# Substitutions in a nanobody against SutR

The target is the HTH-type transcriptional regulator SutR from Comamonadaceae.

Target sequence: MNAFVEDFGVAVRQLREAHGWSQEQLAERSDLNRSYVGEVERGRVIPSIVTAHKLATALEINIVHLLSRCEQLGQSRLARRINLAAIAC

Starting nanobody, numbered sequentially along the chain: QVQLQESGGGLVQPGGSLRLSCAASGFTVSDFLMGWFRQAPGKEREFVAASIWKYGSTNYADSVKGRFTISTDNAKNTVYLQMNSLNSGDTAVYYCAAFDLDSSEPGGRYGYAYWGQGTQVTVSS

Co-folded model of the target and the binder:
Amino acid sequence: MNAFVEDFGVAVRQLREAHGWSQEQLAERSDLNRSYVGEVERGRVIPSIVTAHKLATALEINIVHLLSRCEQLGQSRLARRINLAAIAC
Amino acid sequence: QVQLQESGGGLVQPGGSLRLSCAASGFTVSDFLMGWFRQAPGKEREFVAASIWKYGSTNYADSVKGRFTISTDNAKNTVYLQMNSLNSGDTAVYYCAAFDLDSSEPGGRYGYAYWGQGTQVTVSS
């Protein structure tokens, strides 16, 4: 599965948990299936742009900010990987 | 440098009220998701309330809904938690936290990167 999709799932989960919501509550707020929200958070599905916008709206943030968090998570993941490679050499 | 400083904790009788304050520096509270959490002895830190003033929304844990109110004073860069009708189940250390929308660094619990020192609230019978 694409690492960006996994980072998107982590960003959604972090924001949901920061709001104190269950996956069921986020699903209700975003008009999505609860099982699907779970799969998005685990990086098991690739959401459409429309779905990503629904999630951002439900999480009460701008879609640009949600995607910026995805990229920042990816940059942090890459930095950790480079650091581990330096140790292993 | 982001800093959060809680105040307003103390000892209160059941049914009483307290207002907690969280003074912030190094960022503008209206742009962050601001949260309140609590941790009772021997228990895990749990969500209490959160708001983002920019989007005008709030959320509360079911156990405090209707009794607690989160609010923001942007002029003082301060977030408040008004706690009414307190009971012994509300006894805990209360923490203010800030979620930086532009940061991807692994934060503490719930993704919040910045945490205050905590303020003790004790409801004695």

Every structure and binding outcome here is a computed prediction, not an assay result.

## The CDR3 loop

Q: I'm curious: does E105D, in the binder's CDR3, leave the target bound more firmly than the starting design does?

A: No, less firmly, by prediction. Neither design settles into a reliable pose, so contacts cannot explain why. The starting design remains the template, the best design so far.

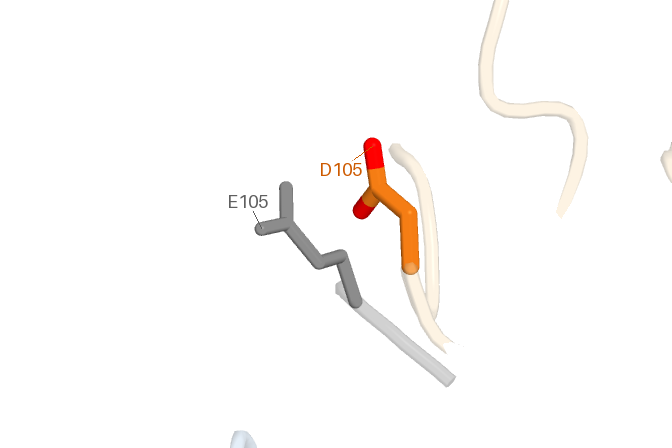
E105D, with the old binder overlaid on the new pose: old side chain gray, new one orange, and no target residue (otherwise blue) near enough to draw. In every panel, a dashed line is a polar contact in that particular model; the discussion ignores those that don't recur across predictions.

Q: Could A113D, also in CDR3, give the binder a tighter hold?

A: No, the predicted hold is looser. A methyl group becomes a charged side chain, but with both poses uncertain, the cause is unknown.

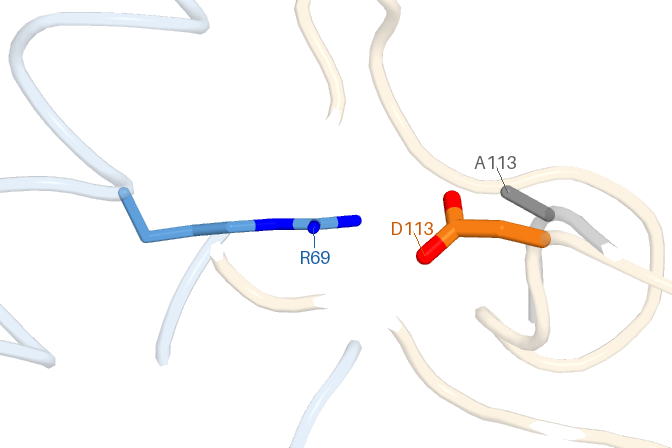
A113D with target Arg69.

Q: Is the CDR3 variant F99L predicted to strengthen or weaken binding?

A: It is predicted to strengthen it. A credible pose emerges, with binder Leu99 resting against target Leu15. The smaller, still hydrophobic side chain may let the loop sit more easily. F99L enters the template.

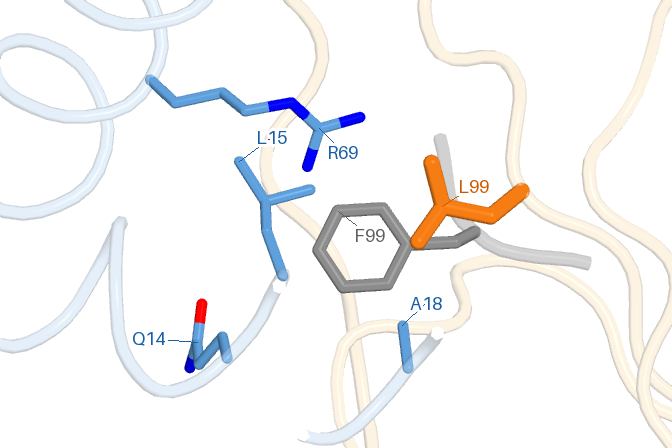
F99L with target Gln14, Leu15, Ala18 and Arg69.

## CDR2 and position 104

Q: Is S57Y, in CDR2, an upgrade over the template?

A: No, it's a large predicted downgrade. Binder Ser57 hydrogen-bonds to target Glu60, whereas the variant has no dependable pose. Tyrosine also has a hydroxyl, but probably carries it too far out.

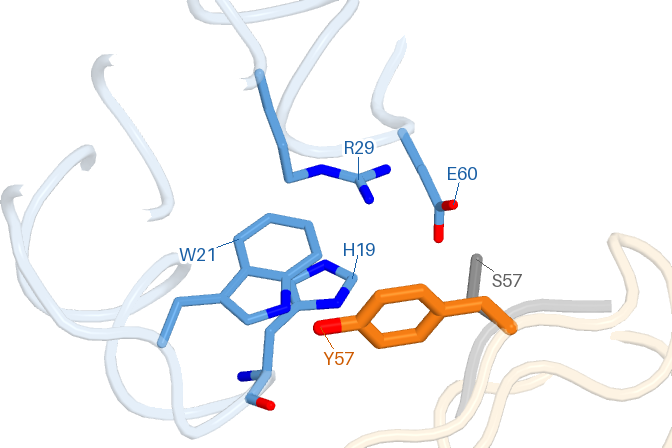
S57Y overlaid on the earlier pose, with target His19, Trp21, Arg29 and Glu60.

Q: Would you expect S104N, in CDR3, to leave the target bound more firmly?

A: No, about as firmly in the model. Binder Ser104 only grazes target His65, Ser68, Arg69 and Gln72. Asparagine packs against Ser68, but binder Leu99 loses target Leu15, perhaps offsetting the gain. The template keeps serine.

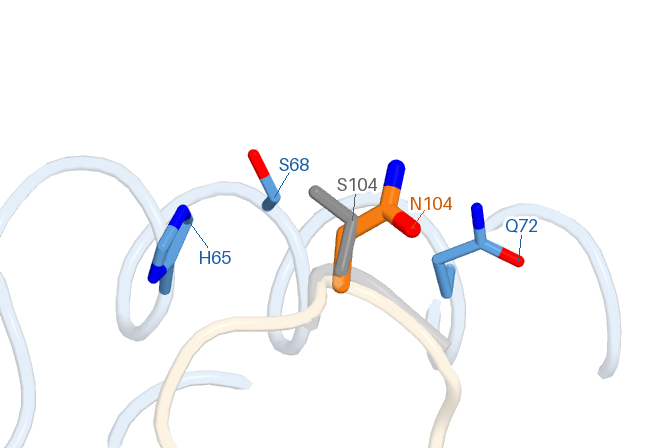
S104N with target His65, Ser68 and Gln72.

Q: Could S104Y tighten the hold?

A: No, the modelled hold loosens. Serine's light contacts give way to an uncertain pose. A position that tolerates asparagine may lack room for a ring.

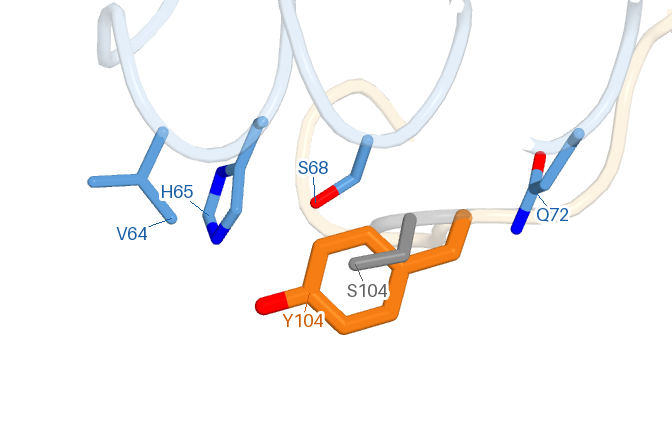
S104Y with target Val64, His65, Ser68 and Gln72.

Q: Is S57P predicted to strengthen or weaken binding?

A: To weaken it greatly, and the pose becomes unreliable. Proline cannot donate serine's hydrogen bond to target Glu60, and it constrains the backbone. Together with S57Y, this suggests a need for a small donor.

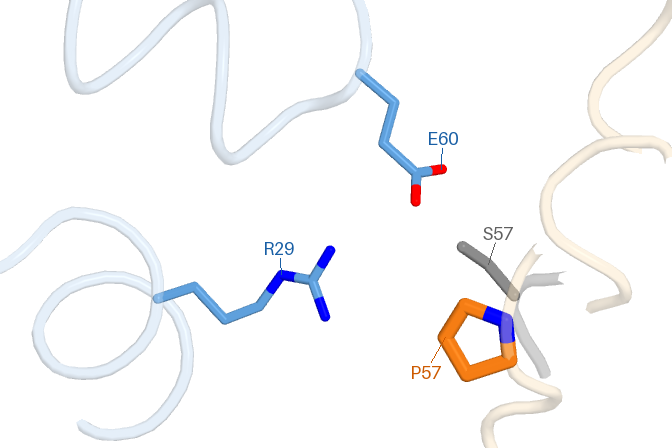
S57P overlaid on the earlier pose, with target Arg29 and Glu60.

Q: Is N59L, in CDR2, an upgrade?

A: No, it's a steep predicted downgrade. Binder Asn59 hydrogen-bonds to the backbone of target His19 and Gly20, where a helix ends, and lies against Trp21. Leucine is similar in size but lacks the amide, which probably explains why no clear pose survives.

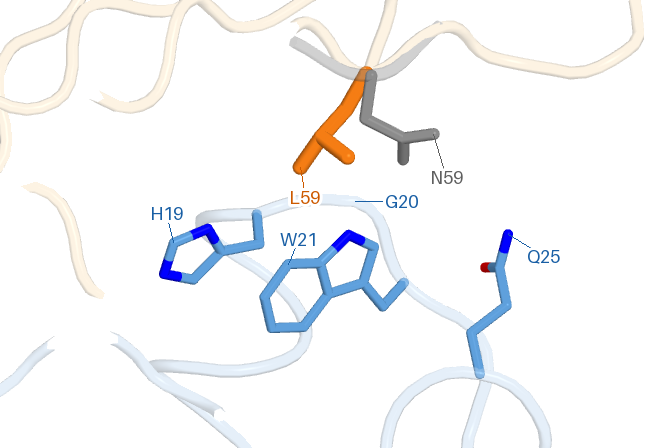
N59L overlaid on the earlier pose, with target His19, Gly20, Trp21 and Gln25.

Q: What do you think: does I52N, in CDR2, leave the target bound more firmly?

A: Yes, far more firmly, by prediction. Binder Ile52 hardly reaches target Glu60, while asparagine both packs against it and hydrogen-bonds to it. An amide plausibly suits this carboxylate better than a hydrocarbon does. The gain comes even though binder Leu99 loses target Leu15, and I52N joins the template.

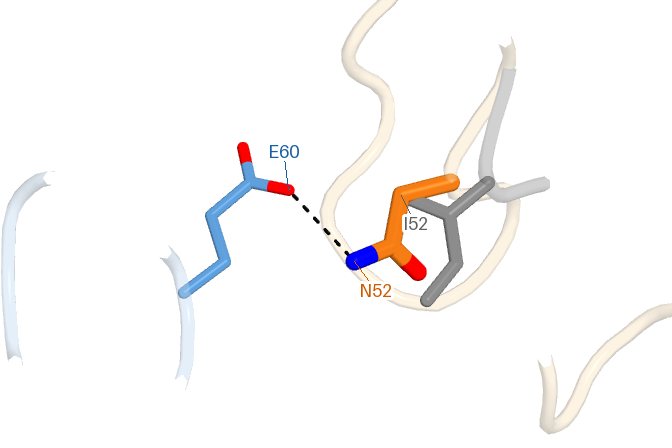
I52N with target Glu60.

## Contacts across the three loops

Q: Could L33I in CDR1, with E105T and G107T in CDR3, tighten the hold?

A: No, the predicted hold is much looser. Binder Leu33 covers target Ala18 and His19; isoleucine keeps only His19. Both threonines make only glancing contacts, like the residues they replace. Binder Leu101 also loses its packing on target Glu60, and binder Asp102 its backbone hydrogen bond to target His65. No single substitution can be blamed.

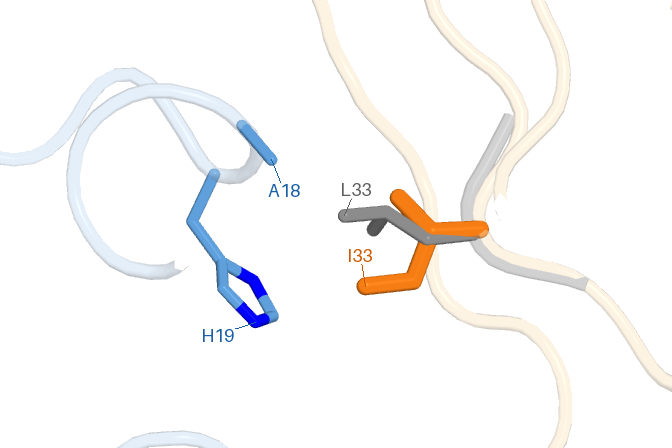
L33I with target Ala18 and His19.

Q: Are L33Y, Y55R in CDR2 and G107E together predicted to strengthen or weaken binding?

A: To weaken it sharply. In the template, binder Leu33 meets target Ala18 and His19, and binder Tyr55 leans on target Glu60. The variant has no trustworthy pose, despite offering that glutamate a positive charge. Added bulk or charge at any of the three positions could be responsible.

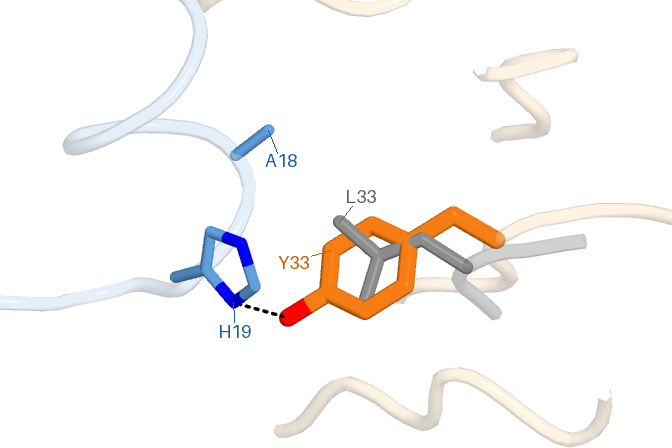
L33Y with target Ala18 and His19.

Q: Is N52V an upgrade?

A: No, it's a major predicted downgrade. Valine merely brushes target His19 and Glu60, giving up asparagine's hydrogen bond and packing. It echoes the original isoleucine, supporting the case for a polar partner to Glu60.

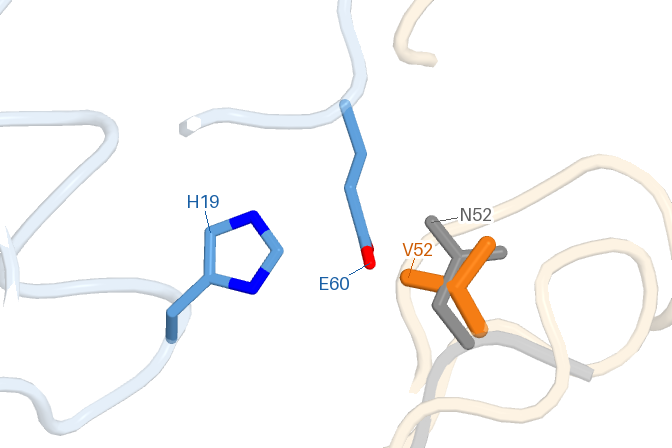
N52V with target His19 and Glu60.

Q: I wonder, does Y112N, in CDR3, leave the target bound more firmly?

A: No, far less firmly in the model. Binder Tyr112 packs against target Ala18 and hydrogen-bonds to its backbone. Asparagine, probably too short for either job, just skims target Arg69. Binder Ala50 also loses target His19.

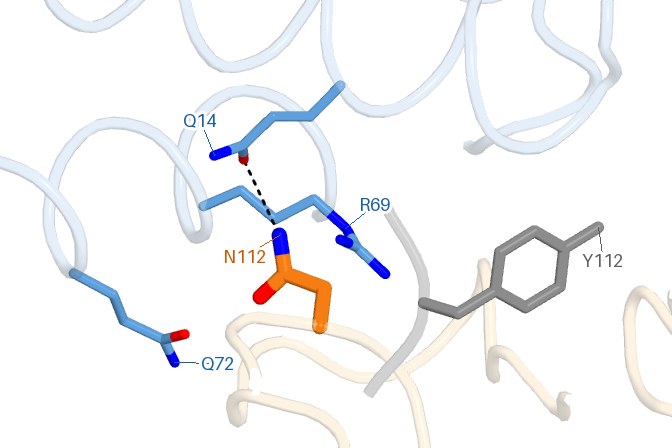
Y112N, with the old binder overlaid on the new pose, and target Gln14, Arg69 and Gln72.

Q: Could N52S, Y55W and S104T together tighten the hold?

A: No, the computed hold is looser. Binder Trp55 still packs against target Glu60, and binder Thr104 gains packing on target His65 and Ser68. Binder Ser52, however, loses the hydrogen bond to Glu60. That is a plausible cause, though this variant does not isolate it.

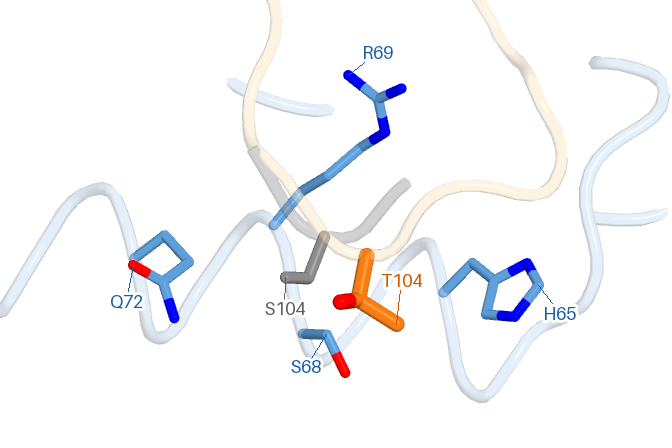
S104T with target His65, Ser68, Arg69 and Gln72.

Q: Is N59V predicted to strengthen or weaken binding?

A: To weaken it. Valine packs against target Gly20 and Trp21 but cannot make asparagine's hydrogen bonds to the backbone, and binder Ala50 loses target His19. As with leucine, hydrophobic bulk seems a poor replacement for the amide.

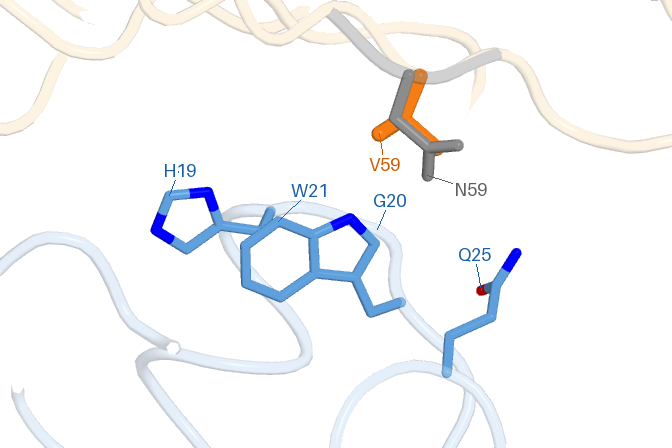
N59V with target His19, Gly20, Trp21 and Gln25.

## The His65 helix and its neighbors

Q: Are D102N, S104N and Y110N, all in CDR3, together an upgrade?

A: Yes, a predicted upgrade, and all three enter the template. Binder Asn104 goes beyond serine's faint contacts: it hydrogen-bonds to target His65 and Ser68, packs against Ser68, and makes a backbone hydrogen bond to Gln72. Binder Asn102 keeps the backbone bond to His65, and position 110 still only grazes target Gln14, Glu17 and Ala18. S104N alone made little difference on an earlier template, so the credit belongs to the combination.

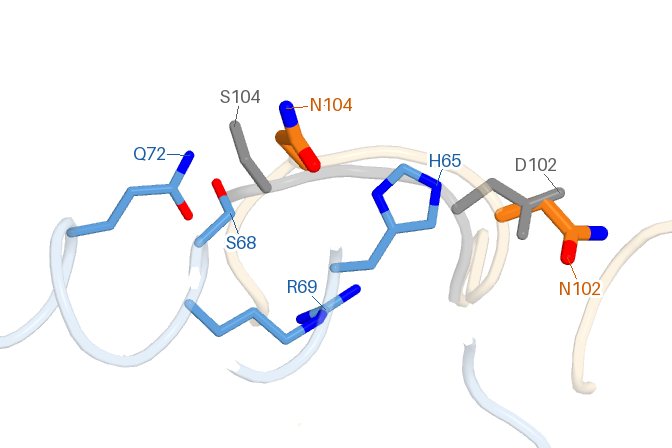
S104N and D102N with target His65, Ser68, Arg69 and Gln72.

Q: Would you expect Y112W to leave the target bound more firmly?

A: No, the prediction is much less firmly. Tryptophan keeps the packing on target Ala18 but loses the hydrogen bond to its backbone. Binder Asn102 trades its backbone bond to target His65 for another hydrogen bond and packing there, binder Asn104 loses its His65 bond, and binder Ala50 leaves target His19. Position 112 apparently needs tyrosine's reach and hydroxyl together.

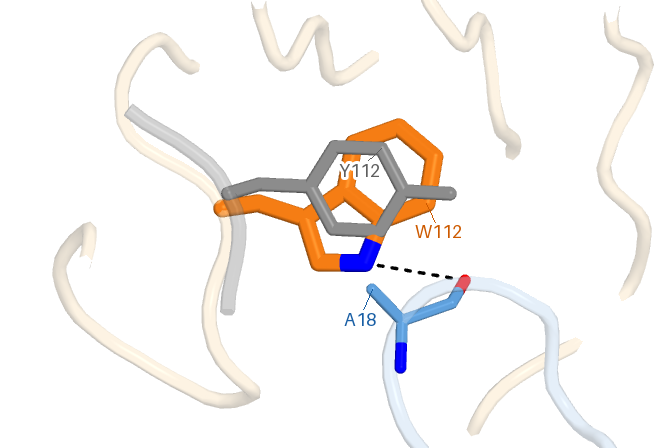
Y112W with target Ala18.

Q: Could Y55D tighten the hold?

A: No, the predicted hold is far looser. Binder Tyr55 rests on target Glu60, whereas aspartate finds no lasting contact. Binder Asn52 loses its packing on Glu60, binder Ser57 its hydrogen bond there, and binder Ala50 its contact with target His19. Repulsion between the two carboxylates may unsettle the whole cluster.

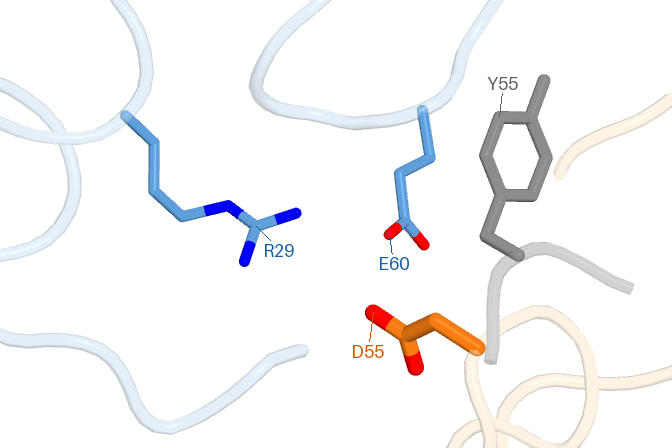
Y55D with target Arg29 and Glu60.

Q: Are Y55F, N102I and E105Y together predicted to strengthen or weaken binding?

A: To weaken it. Binder Phe55 still packs against target Glu60, and binder Tyr105 retains the backbone hydrogen bond to target Arg69. Binder Ile102 packs against target His65 in place of a backbone hydrogen bond, while binder Asn104 loses its bonds to His65 and Gln72. The thinner polar network may explain the result, but the substitutions cannot be separated.

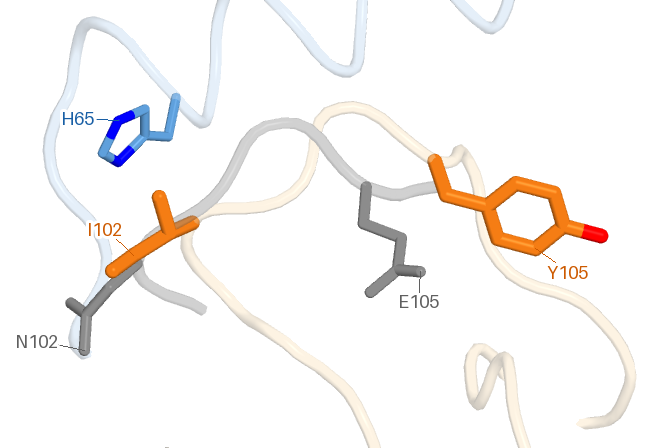
E105Y and N102I with target His65.

## The whole interface

The best design carries I52N, F99L, D102N, S104N and Y110N. Its modelled interface is confident, and it is predicted to bind far better than the starting nanobody.

Final sequence: QVQLQESGGGLVQPGGSLRLSCAASGFTVSDFLMGWFRQAPGKEREFVAASNWKYGSTNYADSVKGRFTISTDNAKNTVYLQMNSLNSGDTAVYYCAALDLNSNEPGGRNGYAYWGQGTQVTVSS

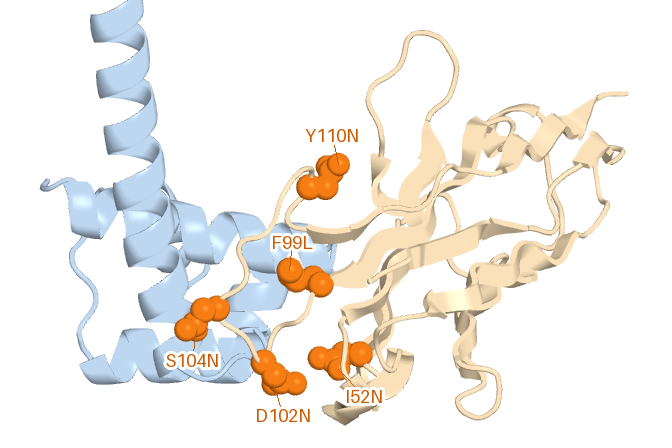
The final complex, with the target pale blue, the binder pale orange and the changed side chains as orange spheres.

The predictions favor surrounding target Glu60 with an amide at binder position 52, a small hydroxyl at 57 and an aromatic ring at 55, with binder Leu101 lying against Glu60 and Ile61.

Around target Ala18 to Trp21, they favor binder Asn59 and Tyr112, which hydrogen-bond to the target backbone, supported by packing from binder Leu33, Ala50 and framework Phe47. Along the target helix from His65 to Gln72, they favor binder Asn104, in the company of Asn102 and Asn110, with backbone hydrogen bonds from positions 102 and 105. Leucine is preferred to phenylalanine at binder position 99, although it makes no steady target contact in the final model.

They disfavor aliphatic side chains at binder positions 52 and 59, aspartate at 55, proline at 57, tyrosine at 57 or 104, and replacements for Tyr112 that give up its hydrogen bond.